A nanobody against a RelE-family toxin, edit by edit

The surface this nanobody came to cover was a helical face of its target, together with a loop near the start of the chain. The target was a RelE/StbE family mRNA interferase toxin from Paracoccaceae. Every structure here was a prediction, and every effect on binding was inferred from those models rather than measured.

Target sequence: MPSARPDWTDEARQDLAAIIAYIAADNPAAADAFLDRIIDRTDSLPHHPHAFRKGRLPGTREMVLHPHYILVYAPRADGILILRLLHSARNWP

Starting nanobody: EVQLVESGGGLVQTGDSLRLSCAASGSFNPFGPWAWFRQAPGKQRELVARVRFSGSTTYADFAKVRFTISRDTAKQTVYLQMSSLRPEDTAVYYCAVRVLGNEYWGQGTQVTVSS

Predicted structure:
């Protein structure tokens, strides 16, 4: 089955919004770079759904985007679901 | 969902100026870059200009001098100011945005430049 583009939960969208606002307040160009990286990494994710380490929740995986940020996702038969975008030091769940 | 609607195209003469507009509606998240593309008859679609979240811009070589991309985030609108238009600028111009891995495209607006 061909991979679909990743879906994002509402929580993941809110996580991204908060992180981008935080980065942009300090360095607008860094916010651009982070967005570019997210787009690039998430576009490739359906082609390599199991390439990254197993997540702290069963059925999930974690992709390091930045020394401080981790994308939590779940591979599915019909694509990728992005669950959260977390600061790497956070206790989560 | 994001819906993009282009406007401002039309028939003009060589040397004229036009301002294209692209308005976003619906649930809009402005994180991804906005871009203008164009496609002339029998040619592949090509980038004209891009504006990033920071406001940083990128232009195709043919557009660097004569075209300016800008945006009004309060109105959720991006513009392409085209000056010194030439017949080779004749094309359908498309607005696009990439939001969280999804690409959204407008319907296109026709620009025709007569000699």
């Amino acid at each position: 089955m061909p991979s679909a583009r990743p879906d994002w939960t509402d929580e993941a969208r809110q996580d991204l919004a908060a992180i981008i606002a935080y980065i942009a307040a300090d360095n607008p160009a860094a916010a651009d770079a982070f967005l570019d990286r997210i787009i690039d990494r998430t576009d490739s994710l359906p082609h390599h759904p199991h390439a990254f380490r197993k997540g702290r929740l069963p059925g999930t995986r974690e992709m390091v985007l930045h020394p401080h940020y981790i994308l939590v996702y779940a591979p599915r038969a019909d694509g990728i679901l992005i669950l959260r975008l977390l600061h790497s030091a956070r206790n989560w769940p | 969902e994001v819906q993009l609607v282009e406007s401002g195209g039309g028939l003009v003469q060589t040397g004229d100026s036009l301002r294209l507009s692209c308005a976003a509606s619906g649930s809009f998240n402005p994180f991804g870059p906005w871009a203008w593309f164009r496609q002339a008859p029998g040619k592949q679609r090509e980038l004209v200009a891009r504006v990033r979240f920071s406001g940083s811009t990128t232009y195709a070589d043919f557009a660097k001098v004569r075209f300016t991309i800008s945006r009004d985030t309060a109105k959720q609108t991006v513009y392409l100011q085209m000056s010194s238009l030439r017949p080779e600028d004749t094309a359908v111009y498309y607005c696009a945005v990439r939001v969280l891995g999804n690409e959204y495209w407008g319907q296109g607006t026709q620009v025709t430049v007569s000699s």

Residues are numbered sequentially along each chain, without an antibody scheme. A script chose the edits, always applying them to the best design so far, the baseline. The starting design had no reliably predicted position on the target.

The first trial put glycine in place of the binder's Arg52 and tyrosine in place of Phe53, both in CDR2, and the modelled interface improved. A defined complex emerged, with Tyr53 against the target's Ile20 and Leu35 and its backbone hydrogen-bonded to the target's Asp32, which Gly52 only grazed. Removing the long arginine may have let the loop settle, though neither edit was tested alone. This became the baseline.

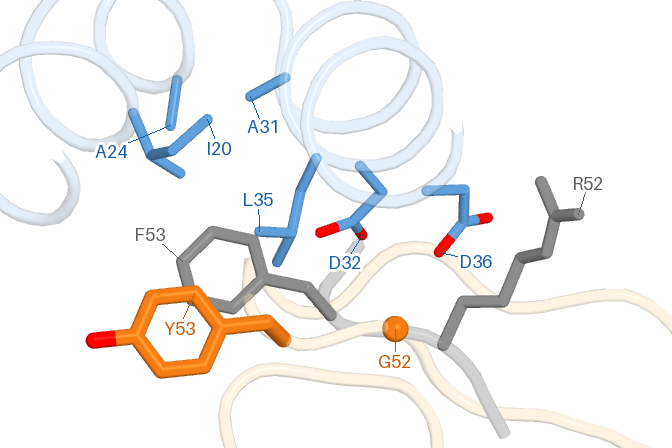
Tyr53 and Gly52 near the target's Ile20, Asp32 and Leu35, with old side chains gray, new ones orange and target residues blue. Throughout, dashed lines are the polar contacts of just the one model drawn; the text counts only contacts that most of the models share.

With leucine in place of the binder's Phe31, phenylalanine in place of Ser56 and lysine in place of Arg98, the modelled interface deteriorated sharply. No dependable placement remained. Phe31, in CDR1, had covered the target's Leu16, Ala17 and Leu35. Ser56, in CDR2, had touched its Ala29 and hydrogen-bonded to Asp32 through both backbone and hydroxyl. Arg98, in CDR3, had lain against its Ile39 and formed salt bridges with Asp40 and Asp43. Any of these disturbances could have mattered.

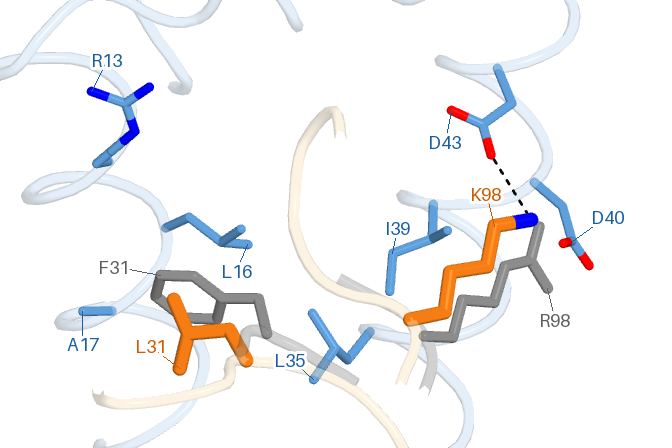
Leu31 and Lys98 with the target's Leu16, Leu35, Asp40 and Asp43.

Next came methionine in place of the binder's Phe31, valine in place of Gly55 and asparagine in place of Ser56. The modelled interface deteriorated badly, leaving the binder's position uncertain. Methionine lacks the flat ring that had rested on the target's Leu16, and both CDR2 edits added bulk beside its Asp32, where room may have been short.

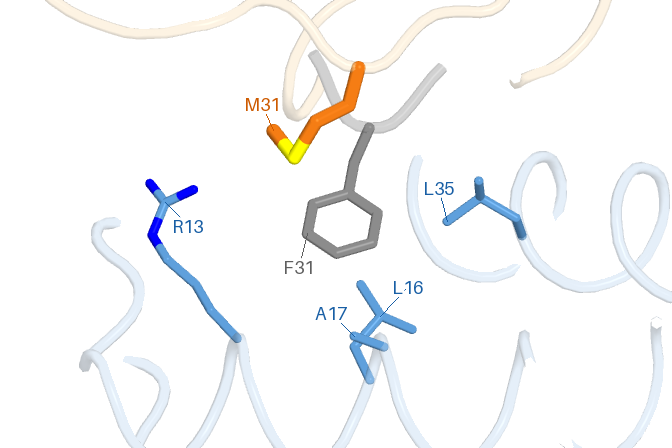
Met31, laid onto the earlier design's pose, with the target's Leu16, Ala17 and Leu35.

Isoleucine in place of both Asn29 and Asn102 of the binder, with valine in place of Ser56, also brought a large deterioration. Asn29 had made no lasting contact, and Asn102 had merely brushed the target's Arg5. The clearest chemical loss was the hydroxyl that had bonded to its Asp32, although the model was too uncertain to confirm a cause.

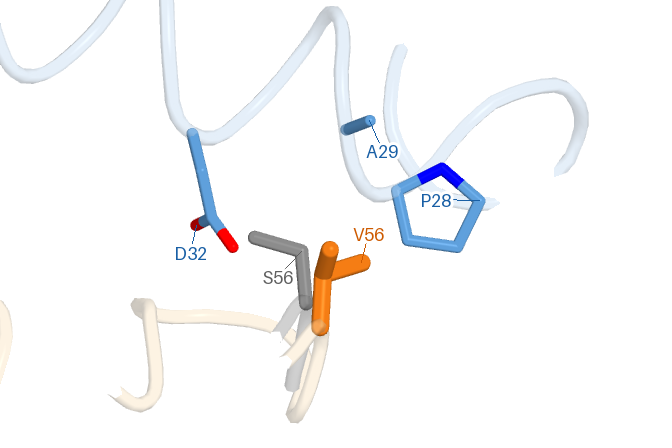
Val56, laid onto the earlier design's pose, with the target's Pro28, Ala29 and Asp32.

A trial within CDR2 put leucine in place of Ser54, serine in place of Gly55 and aspartate in place of Ser56. The modelled interface deteriorated severely, and no clear arrangement survived. Both original serines had hydrogen-bonded to the target's Asp32. Leucine cannot do that with its side chain, and aspartate would probably be repelled.

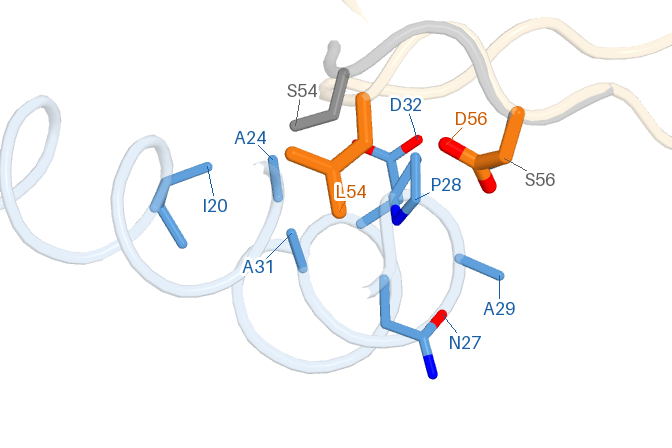
Leu54 and Asp56, laid onto the earlier design's pose, with the target's Pro28, Ala29 and Asp32.

When the binder took tryptophan in place of Phe31, phenylalanine in place of Tyr53 and arginine in place of Ser56, the modelled interface again deteriorated greatly. The binder could not be placed with confidence. Both rings had occupied the target's hydrophobic patch around Leu35, where tryptophan may have been too large. Arginine could in principle pair with the target's Asp32, but is far longer than serine.

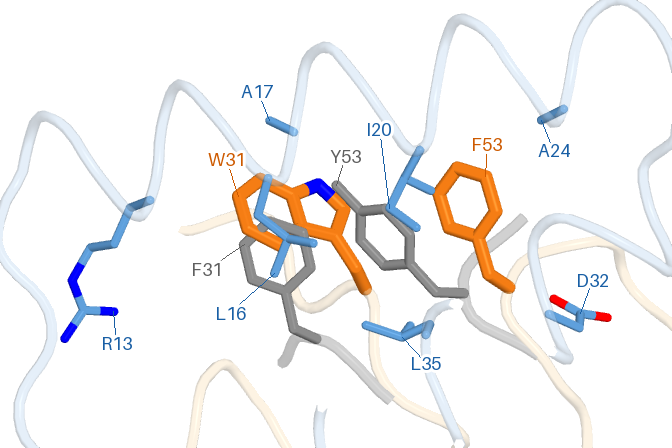
Trp31 and Phe53 with the target's Leu16, Ile20 and Leu35.

Leucine in place of the binder's Phe31, isoleucine in place of Gly55 and alanine in place of Ser56 made the modelled interface deteriorate. Its geometry became unreliable. Alanine is small but offers the target's Asp32 no hydroxyl. Every rejected trial so far had replaced Ser56, which suggested a demanding position without proving it.

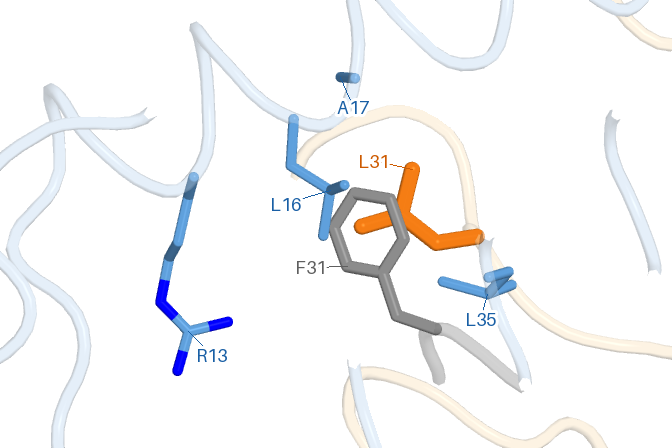
Leu31 with the target's Leu16, Ala17 and Leu35.

Valine in place of the binder's Ser54, on its own, left the modelled interface essentially unchanged. Serine's side-chain hydrogen bond to the target's Asp32 disappeared, but the backbone bond stayed, and valine packed against Ala24 and Asp32 as well as Pro28. The extra packing apparently offset the loss. The baseline kept serine.

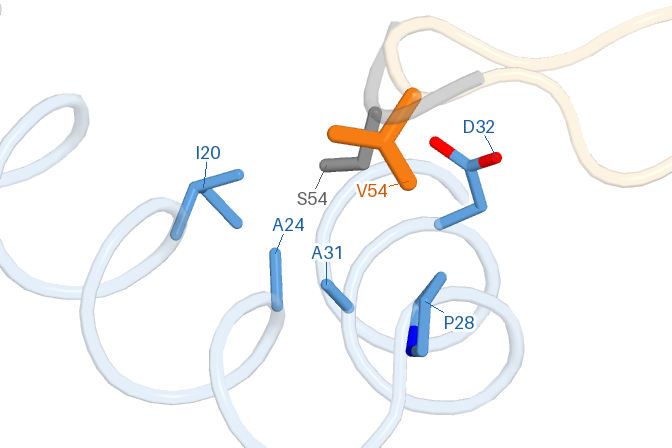
Val54 with the target's Ala24, Pro28 and Asp32.

With phenylalanine in place of the binder's Asn29, in CDR1, the modelled interface deteriorated. The complex lost its definition even though Asn29 had no consistent partner on the target, so the contacts did not explain the result.

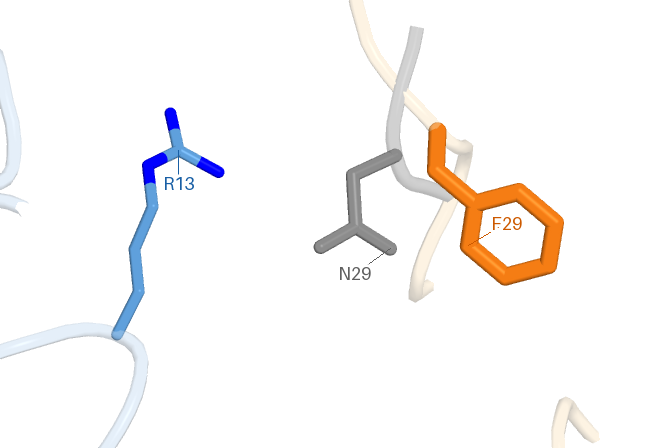
Phe29, laid onto the earlier design's pose, with the target's Arg13.

Serine in place of the binder's Gly52 caused the modelled interface to deteriorate. Glycine had only skimmed the target's Asp32, yet with serine no trustworthy placement was found. Since the starting design had arginine here and was also unsettled, the loop may have needed glycine's small size or backbone freedom.

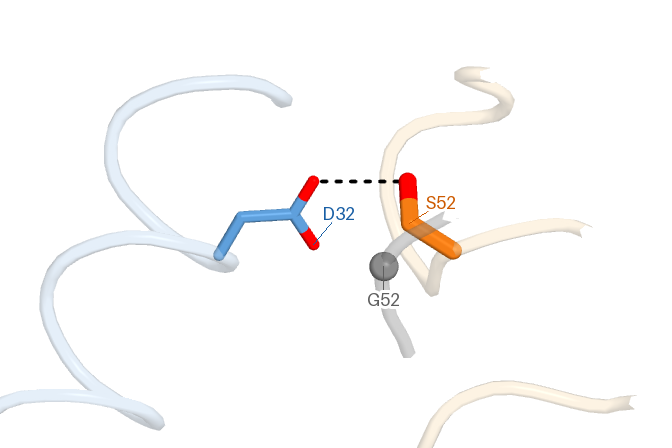
Ser52 with the target's Asp32.

The next trial combined phenylalanine in place of the binder's Asn29 with isoleucine in place of Leu100, and the modelled interface deteriorated. Leu100, in CDR3, had nestled among the target's Trp8, Arg13, Leu16 and Ile39. Phe29 alone had already unsettled the complex, so the same result here said little about isoleucine.

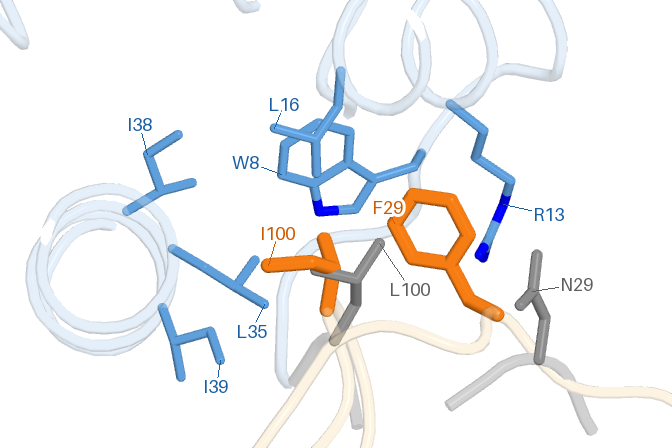
Ile100 and Phe29 with the target's Trp8, Arg13, Leu16 and Ile39.

Asparagine in place of the binder's Val99, in CDR3, improved the modelled interface. Neither residue kept a steady hold on the target. Elsewhere, Phe31 even lost its packing on the target's Leu35, and Leu100 its packing on Leu16. The contacts offered no reason for the gain, but Asn99 joined the baseline.

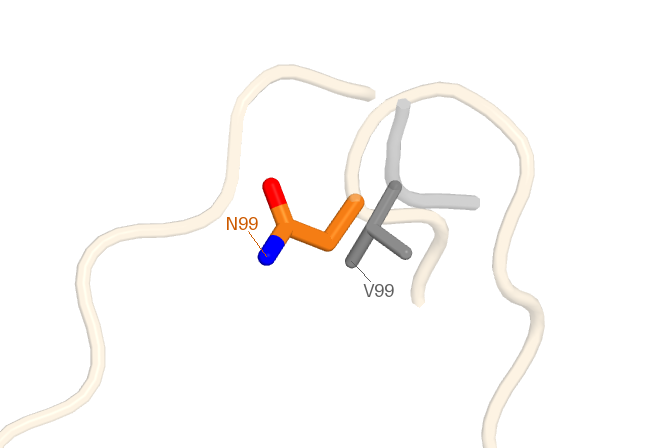
Asn99 in place of Val99, with no target residue close enough to be drawn.

Valine in place of the binder's Ser54, threonine in place of Ser56 and isoleucine in place of Leu100 together made the modelled interface deteriorate. Ile100 reached the target's Arg13, Leu16 and Ile39, where leucine had by then packed only on Trp8, and the binder's Glu103 gained a salt bridge with the target's Arg5. However, Val54 gave up a side-chain bond to Asp32, and Thr56 kept its bonds but lost contact with the target's Ala29. This mixed exchange did not clearly account for the decline.

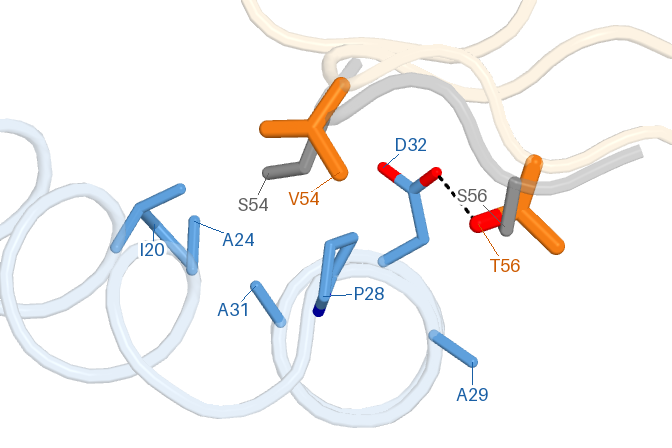
Val54 and Thr56 with the target's Pro28, Ala29 and Asp32.

With serine in place of the binder's Pro33, valine in place of Ser54 and isoleucine in place of Leu100, the modelled interface improved. Ser33, in CDR1, barely reached the target's Asp36, much like proline. Val54 traded serine's side-chain bond for packing on Ala24 and Asp32, Ile100 added Leu16 and Ile39 to Trp8, and the binder's Phe31 regained Leu35. Broader hydrophobic contact may have helped, but the previous trial had shared Val54 and Ile100, so the choices at 33 or 56 evidently mattered too. All three edits were carried forward.

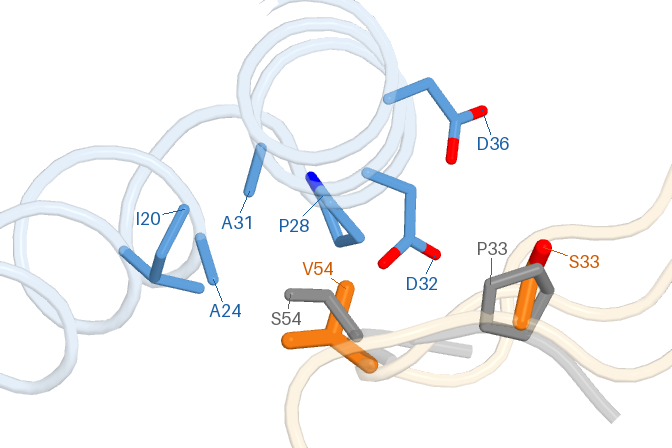
Val54 and Ser33 with the target's Ala24, Pro28, Asp32 and Asp36.

Threonine in place of the binder's Ser56, with serine in place of both Gly101 and Glu103, improved the modelled interface. Thr56 preserved serine's contacts with the target's Ala29 and Asp32. In CDR3, glancing contacts with the target's Arg5 became hydrogen bonds, backbone to backbone for Ser101 and through the side chain for Ser103. The backbones of the binder's Asn99 and Asn102 also bonded to Arg5, and Phe31 reached the target's Ile20. This network plausibly contributed, though no edit was isolated. The design became the baseline.

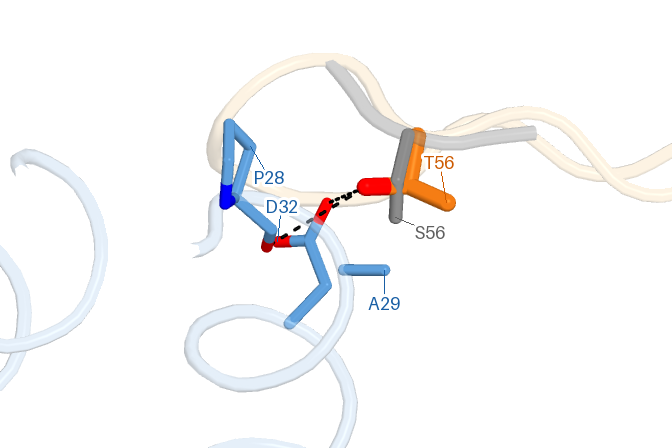
Thr56 with the target's Pro28, Ala29 and Asp32.

Lysine in place of the binder's Tyr53, asparagine in place of Thr56 and tryptophan in place of Ile100 led to a steep deterioration. The model no longer settled on a position. Lysine brought charge where a ring had covered the target's Ile20 and Leu35, asparagine removed the hydroxyl facing Asp32, and tryptophan may have crowded the space beside Trp8, Leu16 and Ile39.

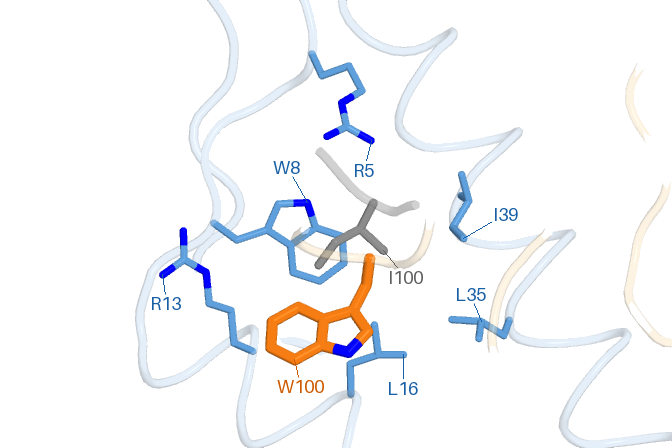
Trp100 with the target's Trp8, Leu16 and Ile39.

The best design overall carried Ser33, Gly52, Tyr53, Val54, Thr56, Asn99, Ile100, Ser101 and Ser103. Its modelled interface was confidently predicted and greatly improved over the start.

Final nanobody: EVQLVESGGGLVQTGDSLRLSCAASGSFNPFGSWAWFRQAPGKQRELVARVGYVGTTTYADFAKVRFTISRDTAKQTVYLQMSSLRPEDTAVYYCAVRNISNSYWGQGTQVTVSS

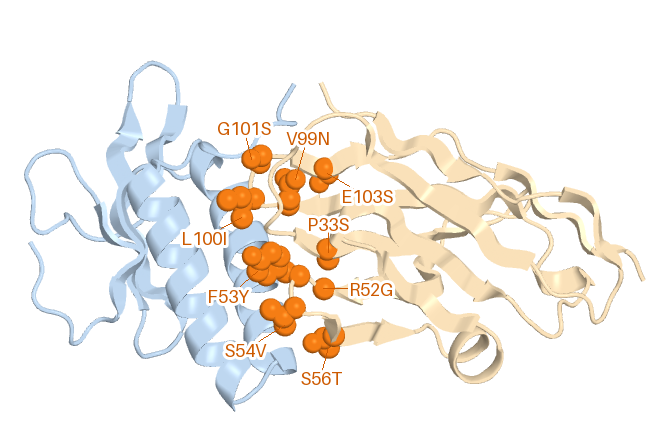
The whole final complex, with the target pale blue, the binder pale orange and side chains that differ from the start as orange spheres.

The predictions favored hydrophobic side chains over the target's Trp8, Leu16, Ile20, Leu35 and Ile39: aromatic rings at binder positions 31 and 53, and isoleucine or leucine at 100. Around the target's Asp32 they favored a compact CDR2 offering backbone hydrogen bonds, with glycine at 52 and 55, valine or serine at 54, and a small hydroxyl side chain at 56. The binder's Arg98 supplied positive charge for the target's Asp40, despite sitting near the like-charged Arg5. That arginine was best met by the CDR3 backbone, in a design with asparagine at binder position 99 and serines at 101 and 103.

In the binder, the predictions argued most directly against serine at 52 and phenylalanine at 29. They also disfavored replacing Phe31, putting lysine at 53 or 98, tryptophan at 100, or anything other than serine or threonine at 56, although those edits were only ever tried alongside others.